The target is the HD domain of a probable nicotinate-nucleotide adenylyltransferase/Ap4A hydrolase from Mycoplasma pneumoniae.

Target sequence: RMQHCLRVGQLAKTLAVANKLDGKTAYTAGAYHDLAKQLPQAQLEKLAKVAGVNDYPSWKVLHSYAGAYILKHWYGLNNSAVFSAIWNHTVPPQKMSQLDMIIYLADKLEPM

Starting nanobody, numbered sequentially along the chain: EVQLVESGGGLVQAGGSLRLSCVASGILSDGFILAWYRQPPGNERDWVATIFRTNTAPADSVKGRFTVSRDNAKNTLYLQMNSLEPEDTATYYCWDFANRIWGQGTLVTVSS

Folding the sequences together gives this model.
Amino acid sequence: RMQHCLRVGQLAKTLAVANKLDGKTAYTAGAYHDLAKQLPQAQLEKLAKVAGVNDYPSWKVLHSYAGAYILKHWYGLNNSAVFSAIWNHTVPPQKMSQLDMIIYLADKLEPM
Amino acid sequence: EVQLVESGGGLVQAGGSLRLSCVASGILSDGFILAWYRQPPGNERDWVATIFRTNTAPADSVKGRFTVSRDNAKNTLYLQMNSLEPEDTATYYCWDFANRIWGQGTLVTVSS
């Protein structure tokens, strides 16, 4: 849970540095990627709606949108790359930024 | 300067198989994230599959049908494509995340 997020943060940092990207930014995105994971479904649905998400494959992906929203609007996160990487980590867009791909991979490789 | 050259594209019947190769002119570090993308006619490039070391992540649209692999001794990235469908018709590109370089592309056409 929390240890998963920290391990994802560390793996994201390793991947980023190896691929000529900023490791600190990748660690931050990885460490917080599942911030909203334990919120109840009803809360996730409400946060997703406030964040402007009305179409999604399953409520189980909503924590990515809710977590990015919470970090930006409740905790004052001013890093659009981190926002994007967390927002997109469950349902990857056709056009993925480099940080988007780093976080997606780190999460997939660490889900144990 | 790293250059990537794709090959192995061609015309294939639906249900068939094809293996694409991407040869790099420079050394592909084990820490580099490498990926295949494709551009269907008249559309934007879509992510297909990514490899980091021995770990792979296919896009949902090709999961179970396409396998990405690499041979570091040959500086080559492969895409094995099975159970091909007409919607797999596209120009296929390899992408080196660390060097931010695309290959020239190889055309795959899948006939009904």

All structures and effects described here are computational predictions, not measurements.

The variant F32→Y/N55→R/F97→M is expected to enhance affinity. In CDR3, F97 lies against the target's Q98 and M101, while M97 also reaches N19 and I102, perhaps because its flexible chain fits between the helices better than a rigid ring. Y32 in CDR1 only grazes the target, and R55 in CDR2 rests on target L109 as the asparagine did. The nanobody's Y37 and W95 also come into contact. No mutation can be credited alone, and all three pass into the working design.

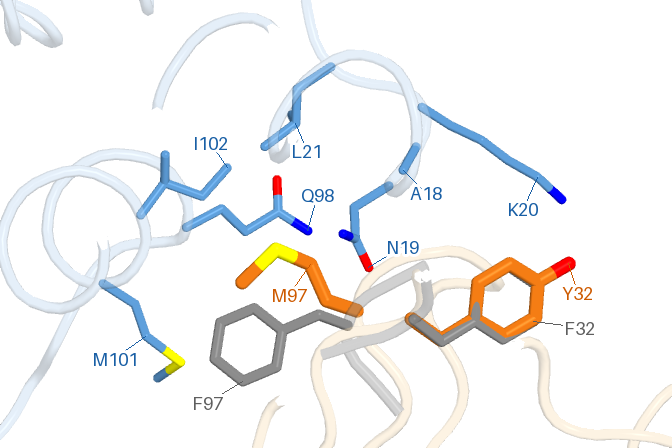
F97→M and F32→Y near target A18, N19, Q98, M101 and I102, with old side chains in gray, new ones in orange and target residues in blue. Throughout, dashed lines are the polar contacts of just the one model drawn; the text goes by what most predictions agree on, which may be fewer bonds.

With A98→W in CDR3, computed binding goes down sharply. The alanine sits against the target's N19 and K20, whereas the tryptophan variant cannot be placed reliably on the target. There is probably too little room here for a large ring, and A98 stays.

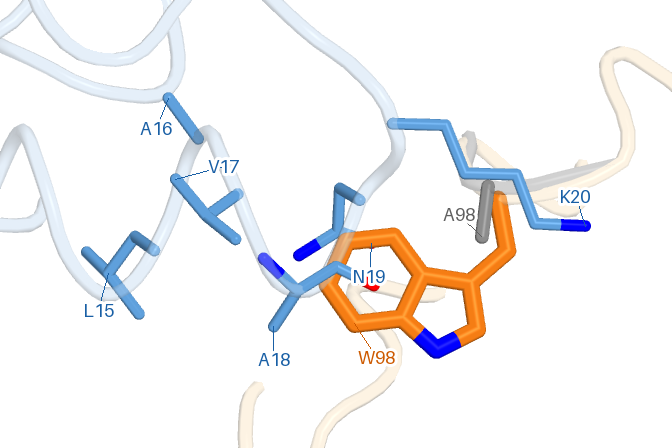
A98→W, overlaid on the earlier pose, near target A18, N19 and K20.

R55→I/N99→A is expected to reduce affinity. Alanine cannot make the hydrogen bond that N99 in CDR3 forms with target K20. The nanobody also adopts a different pose, with residue 55 leaving target L109 for Q98, M101, I102 and L105. These new contacts apparently do not compensate, and both mutations are dropped.

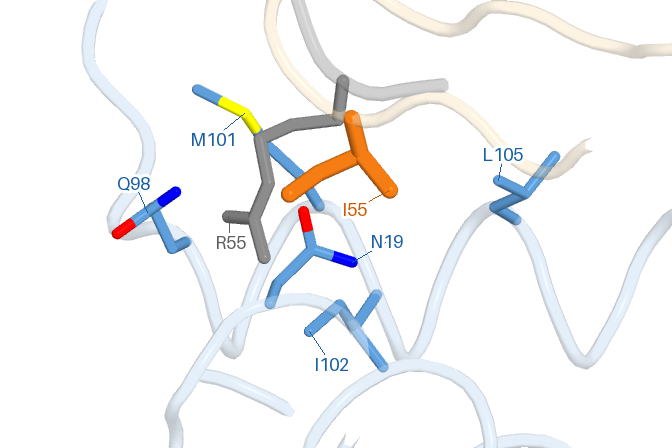
R55→I, with the old binder overlaid on the new pose, near target Q98, M101, I102 and L105.

Computed binding goes down a long way for the CDR1 pair Y32→G/I33→F. I33 touches target N19 and L105 and makes a backbone hydrogen bond to N19. F33 reaches a wider hydrophobic patch, including L15, I102 and L109, but loses that bond, while G32 makes only slight contact. The pose shifts, and despite a new salt bridge from R55 to target E110, the nanobody's framework loses contacts with P92, Q94 and M101. The larger ring may be displacing the nanobody, or glycine may loosen the loop. Neither is kept.

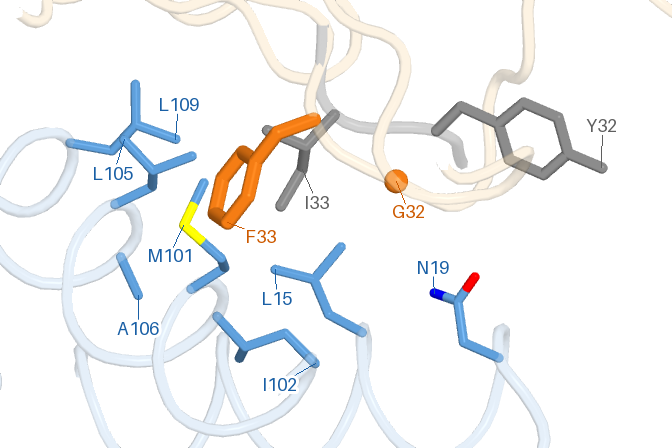
I33→F and Y32→G, with the old binder overlaid on the new pose, near target L15, N19, I102, L105 and L109.

G31→L/I33→V, also in CDR1, is expected to reduce affinity. Both positions keep their backbone hydrogen bonds to target N19, L31 adds contact with A18, and V33 still touches N19 and L105. The contacts do not explain the decline, though the shorter valine may fill its space less well. The working design is unchanged.

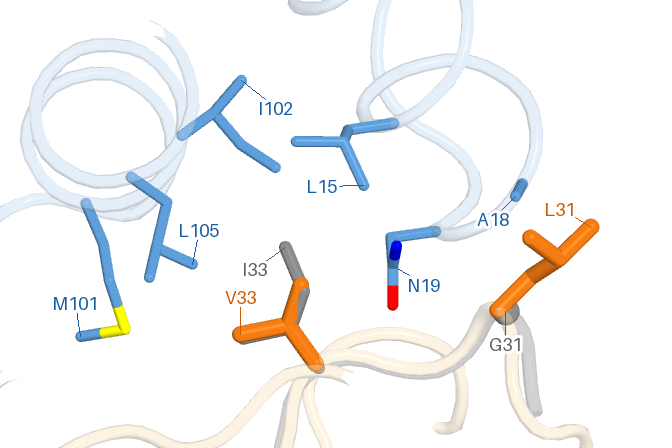
I33→V and G31→L near target L15, A18, N19 and L105.

T56→S leaves computed binding about the same. This CDR2 position has no consistent contact with the target as either residue, so removing a methyl group probably matters little. T56 is retained.

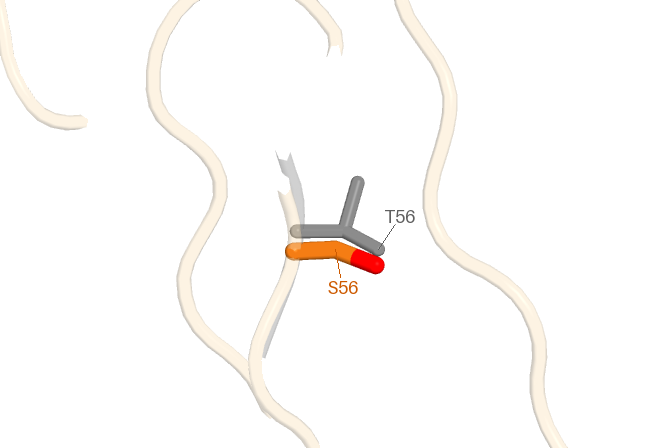
T56→S, with no target residue close enough to be drawn.

For A35→M/T50→Q, computed binding goes down. M35 at the end of CDR1 touches target M101, as the alanine did. In CDR2, T50 also lies against M101, but Q50 only brushes M101, Y104 and L105, and the nanobody's Y37 and W95 lose contact with M101. A polar amide may suit this hydrophobic surface poorly, or the two longer side chains may crowd it. The pair is discarded.

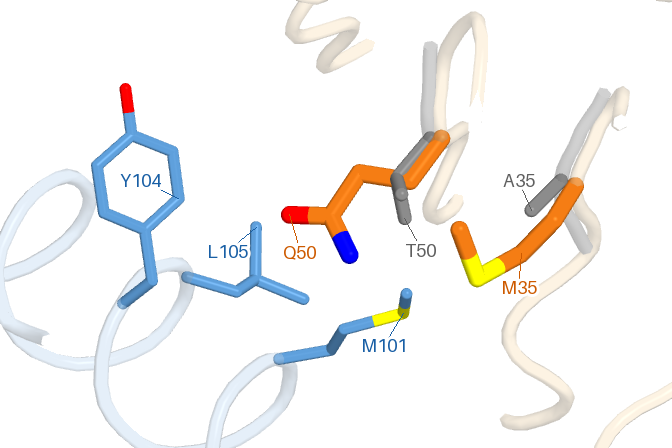
T50→Q and A35→M near target M101, Y104 and L105.

The variant Y32→S/M97→H/R100→I is expected to reduce affinity greatly. It yields no dependable pose, so only the old contacts offer clues. M97 fits against target N19, Q98, M101 and I102, and histidine is more polar and less pliable. R100 in CDR3 hydrogen-bonds to the backbone of target N19 and K20, which an isoleucine side chain cannot do. Y32 makes little contact. The causes cannot be separated, and none of the mutations is kept.

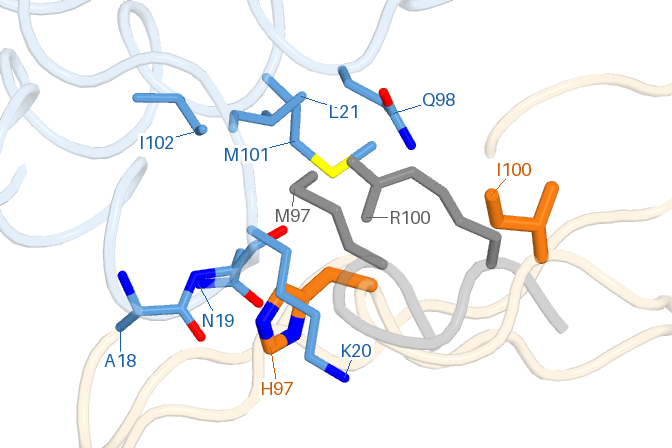
M97→H and R100→I, overlaid on the earlier pose, near target N19, K20, Q98, M101 and I102.

T50→N/R100→S sends computed binding steeply down. Serine appears too short to replace the arginine's hydrogen bonds to the target backbone at N19 and K20, and it only skims Q98. N50 trades contact with target M101 for L105, putting an amide against a hydrophobic side chain. Either change could contribute, and both are set aside.

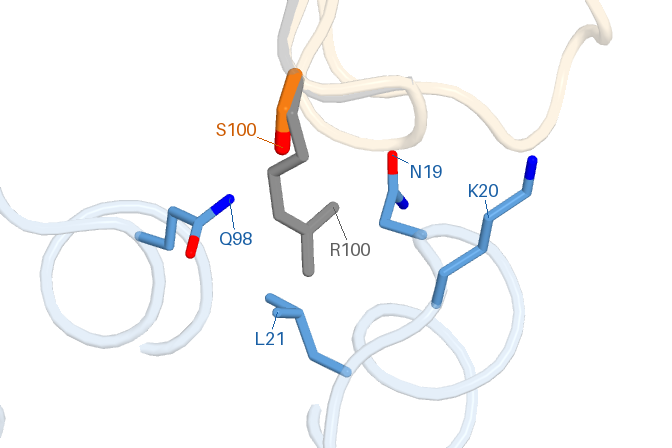
R100→S near target N19, K20, L21 and Q98.

A large reduction in affinity is expected from G31→Y/M97→S. No trustworthy pose emerges. Serine would probably leave much of the methionine's space beside target M101 and I102 empty. Tyrosine adds bulk where G31 makes a backbone hydrogen bond to target N19, but its share in the loss is unknown. The working design keeps neither.

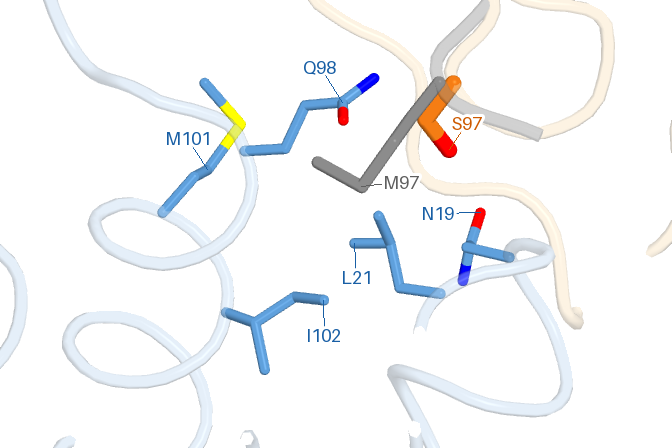
M97→S, overlaid on the earlier pose, near target N19, Q98, M101 and I102.

With G31→R/T50→I, computed binding goes up. R31 preserves the backbone hydrogen bond to target N19. I50 stays on target M101 and replaces the threonine's hydroxyl with hydrocarbon, a plausible better match for that surface. Framework residue W47 exchanges a backbone hydrogen bond with target Q94 for a bond to the backbone of P93, and R100 gains one to target Q98. The effects of the two mutations are not separated, and both join the working design.

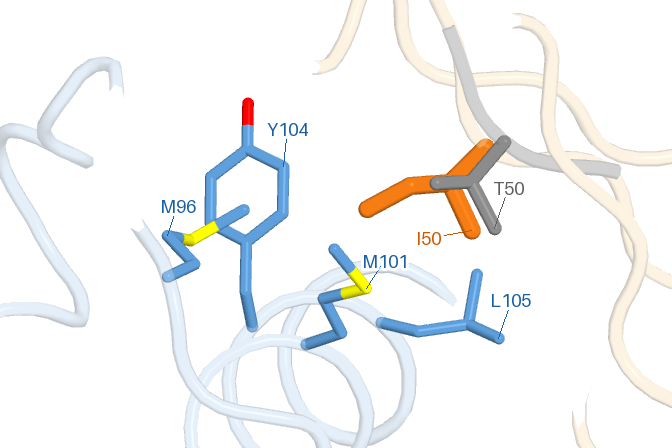
T50→I near target M96, M101, Y104 and L105.

N99→S alone is expected to reduce affinity severely. The asparagine hydrogen-bonds to target K20, while the serine variant has no reliable pose. Serine is polar too, but may be too short to make the same bond or to support the shape of CDR3. N99 remains.

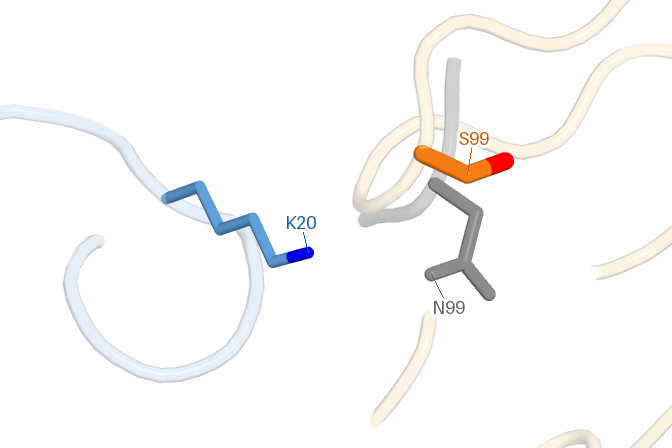
N99→S near target K20.

Computed binding goes down substantially with R31→N/R55→G. N31 keeps the backbone bond to target N19 and adds contact with A18. G55 hardly reaches target L109, against which the arginine lay, and the nanobody's F52 loses contact with L105. Weaker packing by CDR2 is a likely cause, although position 31 may contribute. Both arginines stay.

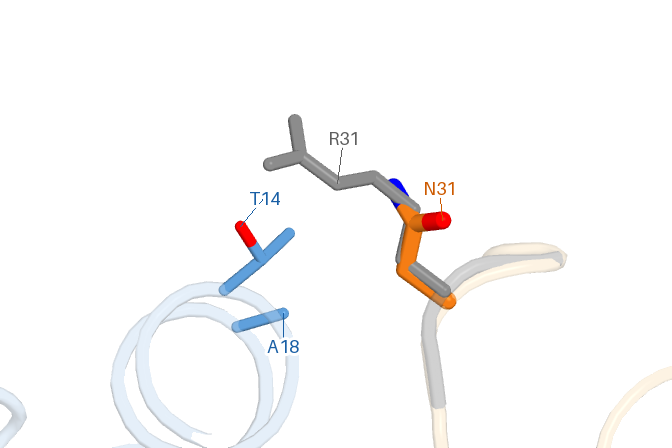
R31→N near target T14 and A18.

Y32→G/P58→D is expected to reduce affinity by a wide margin. Residue 32 makes only glancing contact before and after, and residue 58 in CDR2 has no steady contact in either form. Elsewhere, the nanobody's E44, F52 and R100 lose packing against target K95, L105 and Q98, respectively. The effect is probably indirect, since introducing glycine and removing proline can both loosen a loop. The variant is dropped.

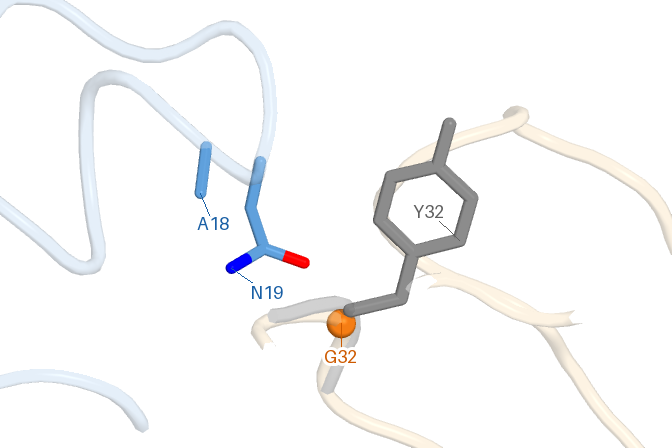
Y32→G near target A18 and N19.

For the CDR2 pair I50→N/A57→H, computed binding goes down. N50 still touches target M101, and H57 extends the alanine's contact with K108 to Y104. Other nanobody residues gain contacts, but W47 loses its bond to the target's P93 backbone and its packing on Q94. A polar amide beside M101 is again a possible cause, as is the bulk of histidine. Neither mutation is carried forward.

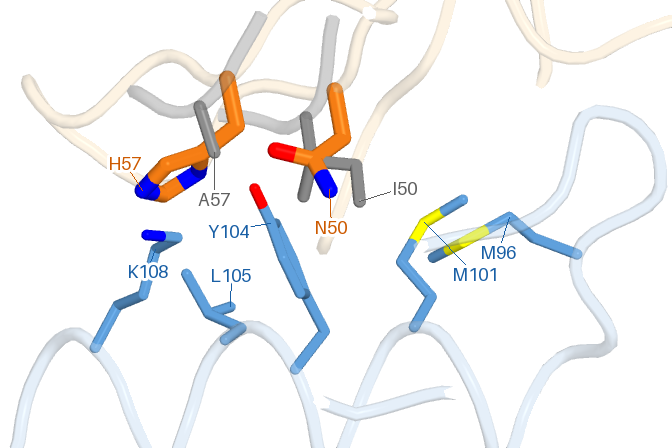
I50→N and A57→H near target M101, Y104, L105 and K108.

A57→V is expected to enhance affinity. Alanine touches only target K108, while valine also reaches Y104. Its compact, branched side chain probably fits well between the aromatic ring and the hydrocarbon part of the lysine. Histidine reached the same residues, but its partner mutation prevents a direct comparison. V57 enters the working design.

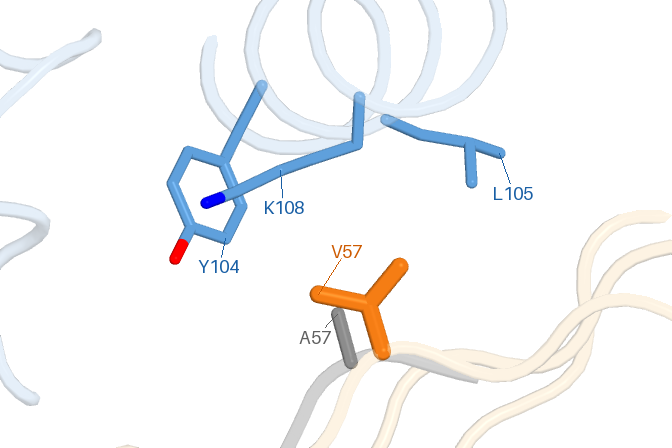
A57→V near target Y104, L105 and K108.

With N99→G, computed binding goes down heavily. Glycine loses the hydrogen bond to target K20 and makes no steady contact in its place, and a new contact between the nanobody's W47 and target M101 does not offset this. Together with the alanine and serine variants, this suggests that the asparagine's amide matters, so N99 is kept.

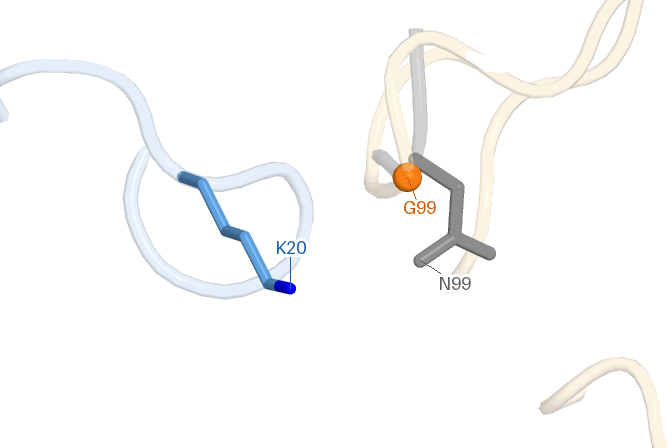
N99→G near target K20.

The best design overall carries G31→R/F32→Y/T50→I/N55→R/A57→V/F97→M. Its predicted binding is far better than that of the starting nanobody, and its interface is modelled with confidence.

Final sequence: EVQLVESGGGLVQAGGSLRLSCVASGILSDRYILAWYRQPPGNERDWVAIIFRTRTVPADSVKGRFTVSRDNAKNTLYLQMNSLEPEDTATYYCWDMANRIWGQGTLVTVSS

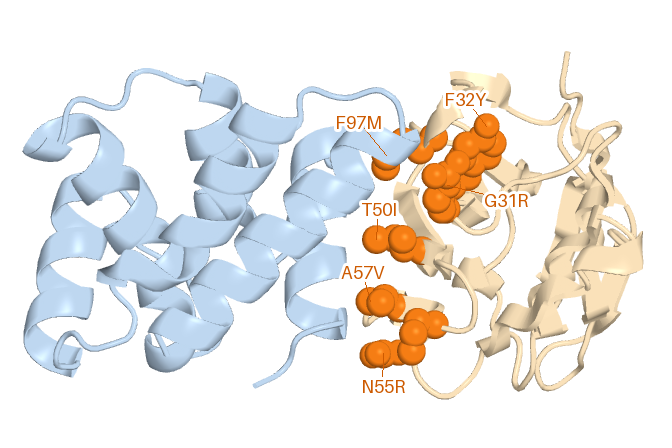
The whole final complex, with the target in pale blue, the nanobody in pale orange and the side chains that differ from the start as orange spheres.

The predictions favor hydrophobic side chains of moderate size against the target's helical surface at M101, I102, Y104, L105 and K108. The nanobody supplies I33, I50, V57 and M97, with only valine's benefit shown in isolation. F52 covers target L15, L105 and L109, and R55 lies along L109 while bonding to the backbone of K108. Framework residues E44, D46 and W47 hold the target loop from P92 to M96.

Around target N19 and K20, the predictions favor hydrogen bonds, made by the nanobody's backbone at 31 and 33 and by N99 and R100, with a small alanine at 98. The clearest things to avoid are tryptophan at 98 and shorter replacements for N99. Combined mutations also argue, less directly, against amides at 50, polar residues at 97, phenylalanine at 33, glycine at 32 or 55, and loss of the arginine at 100.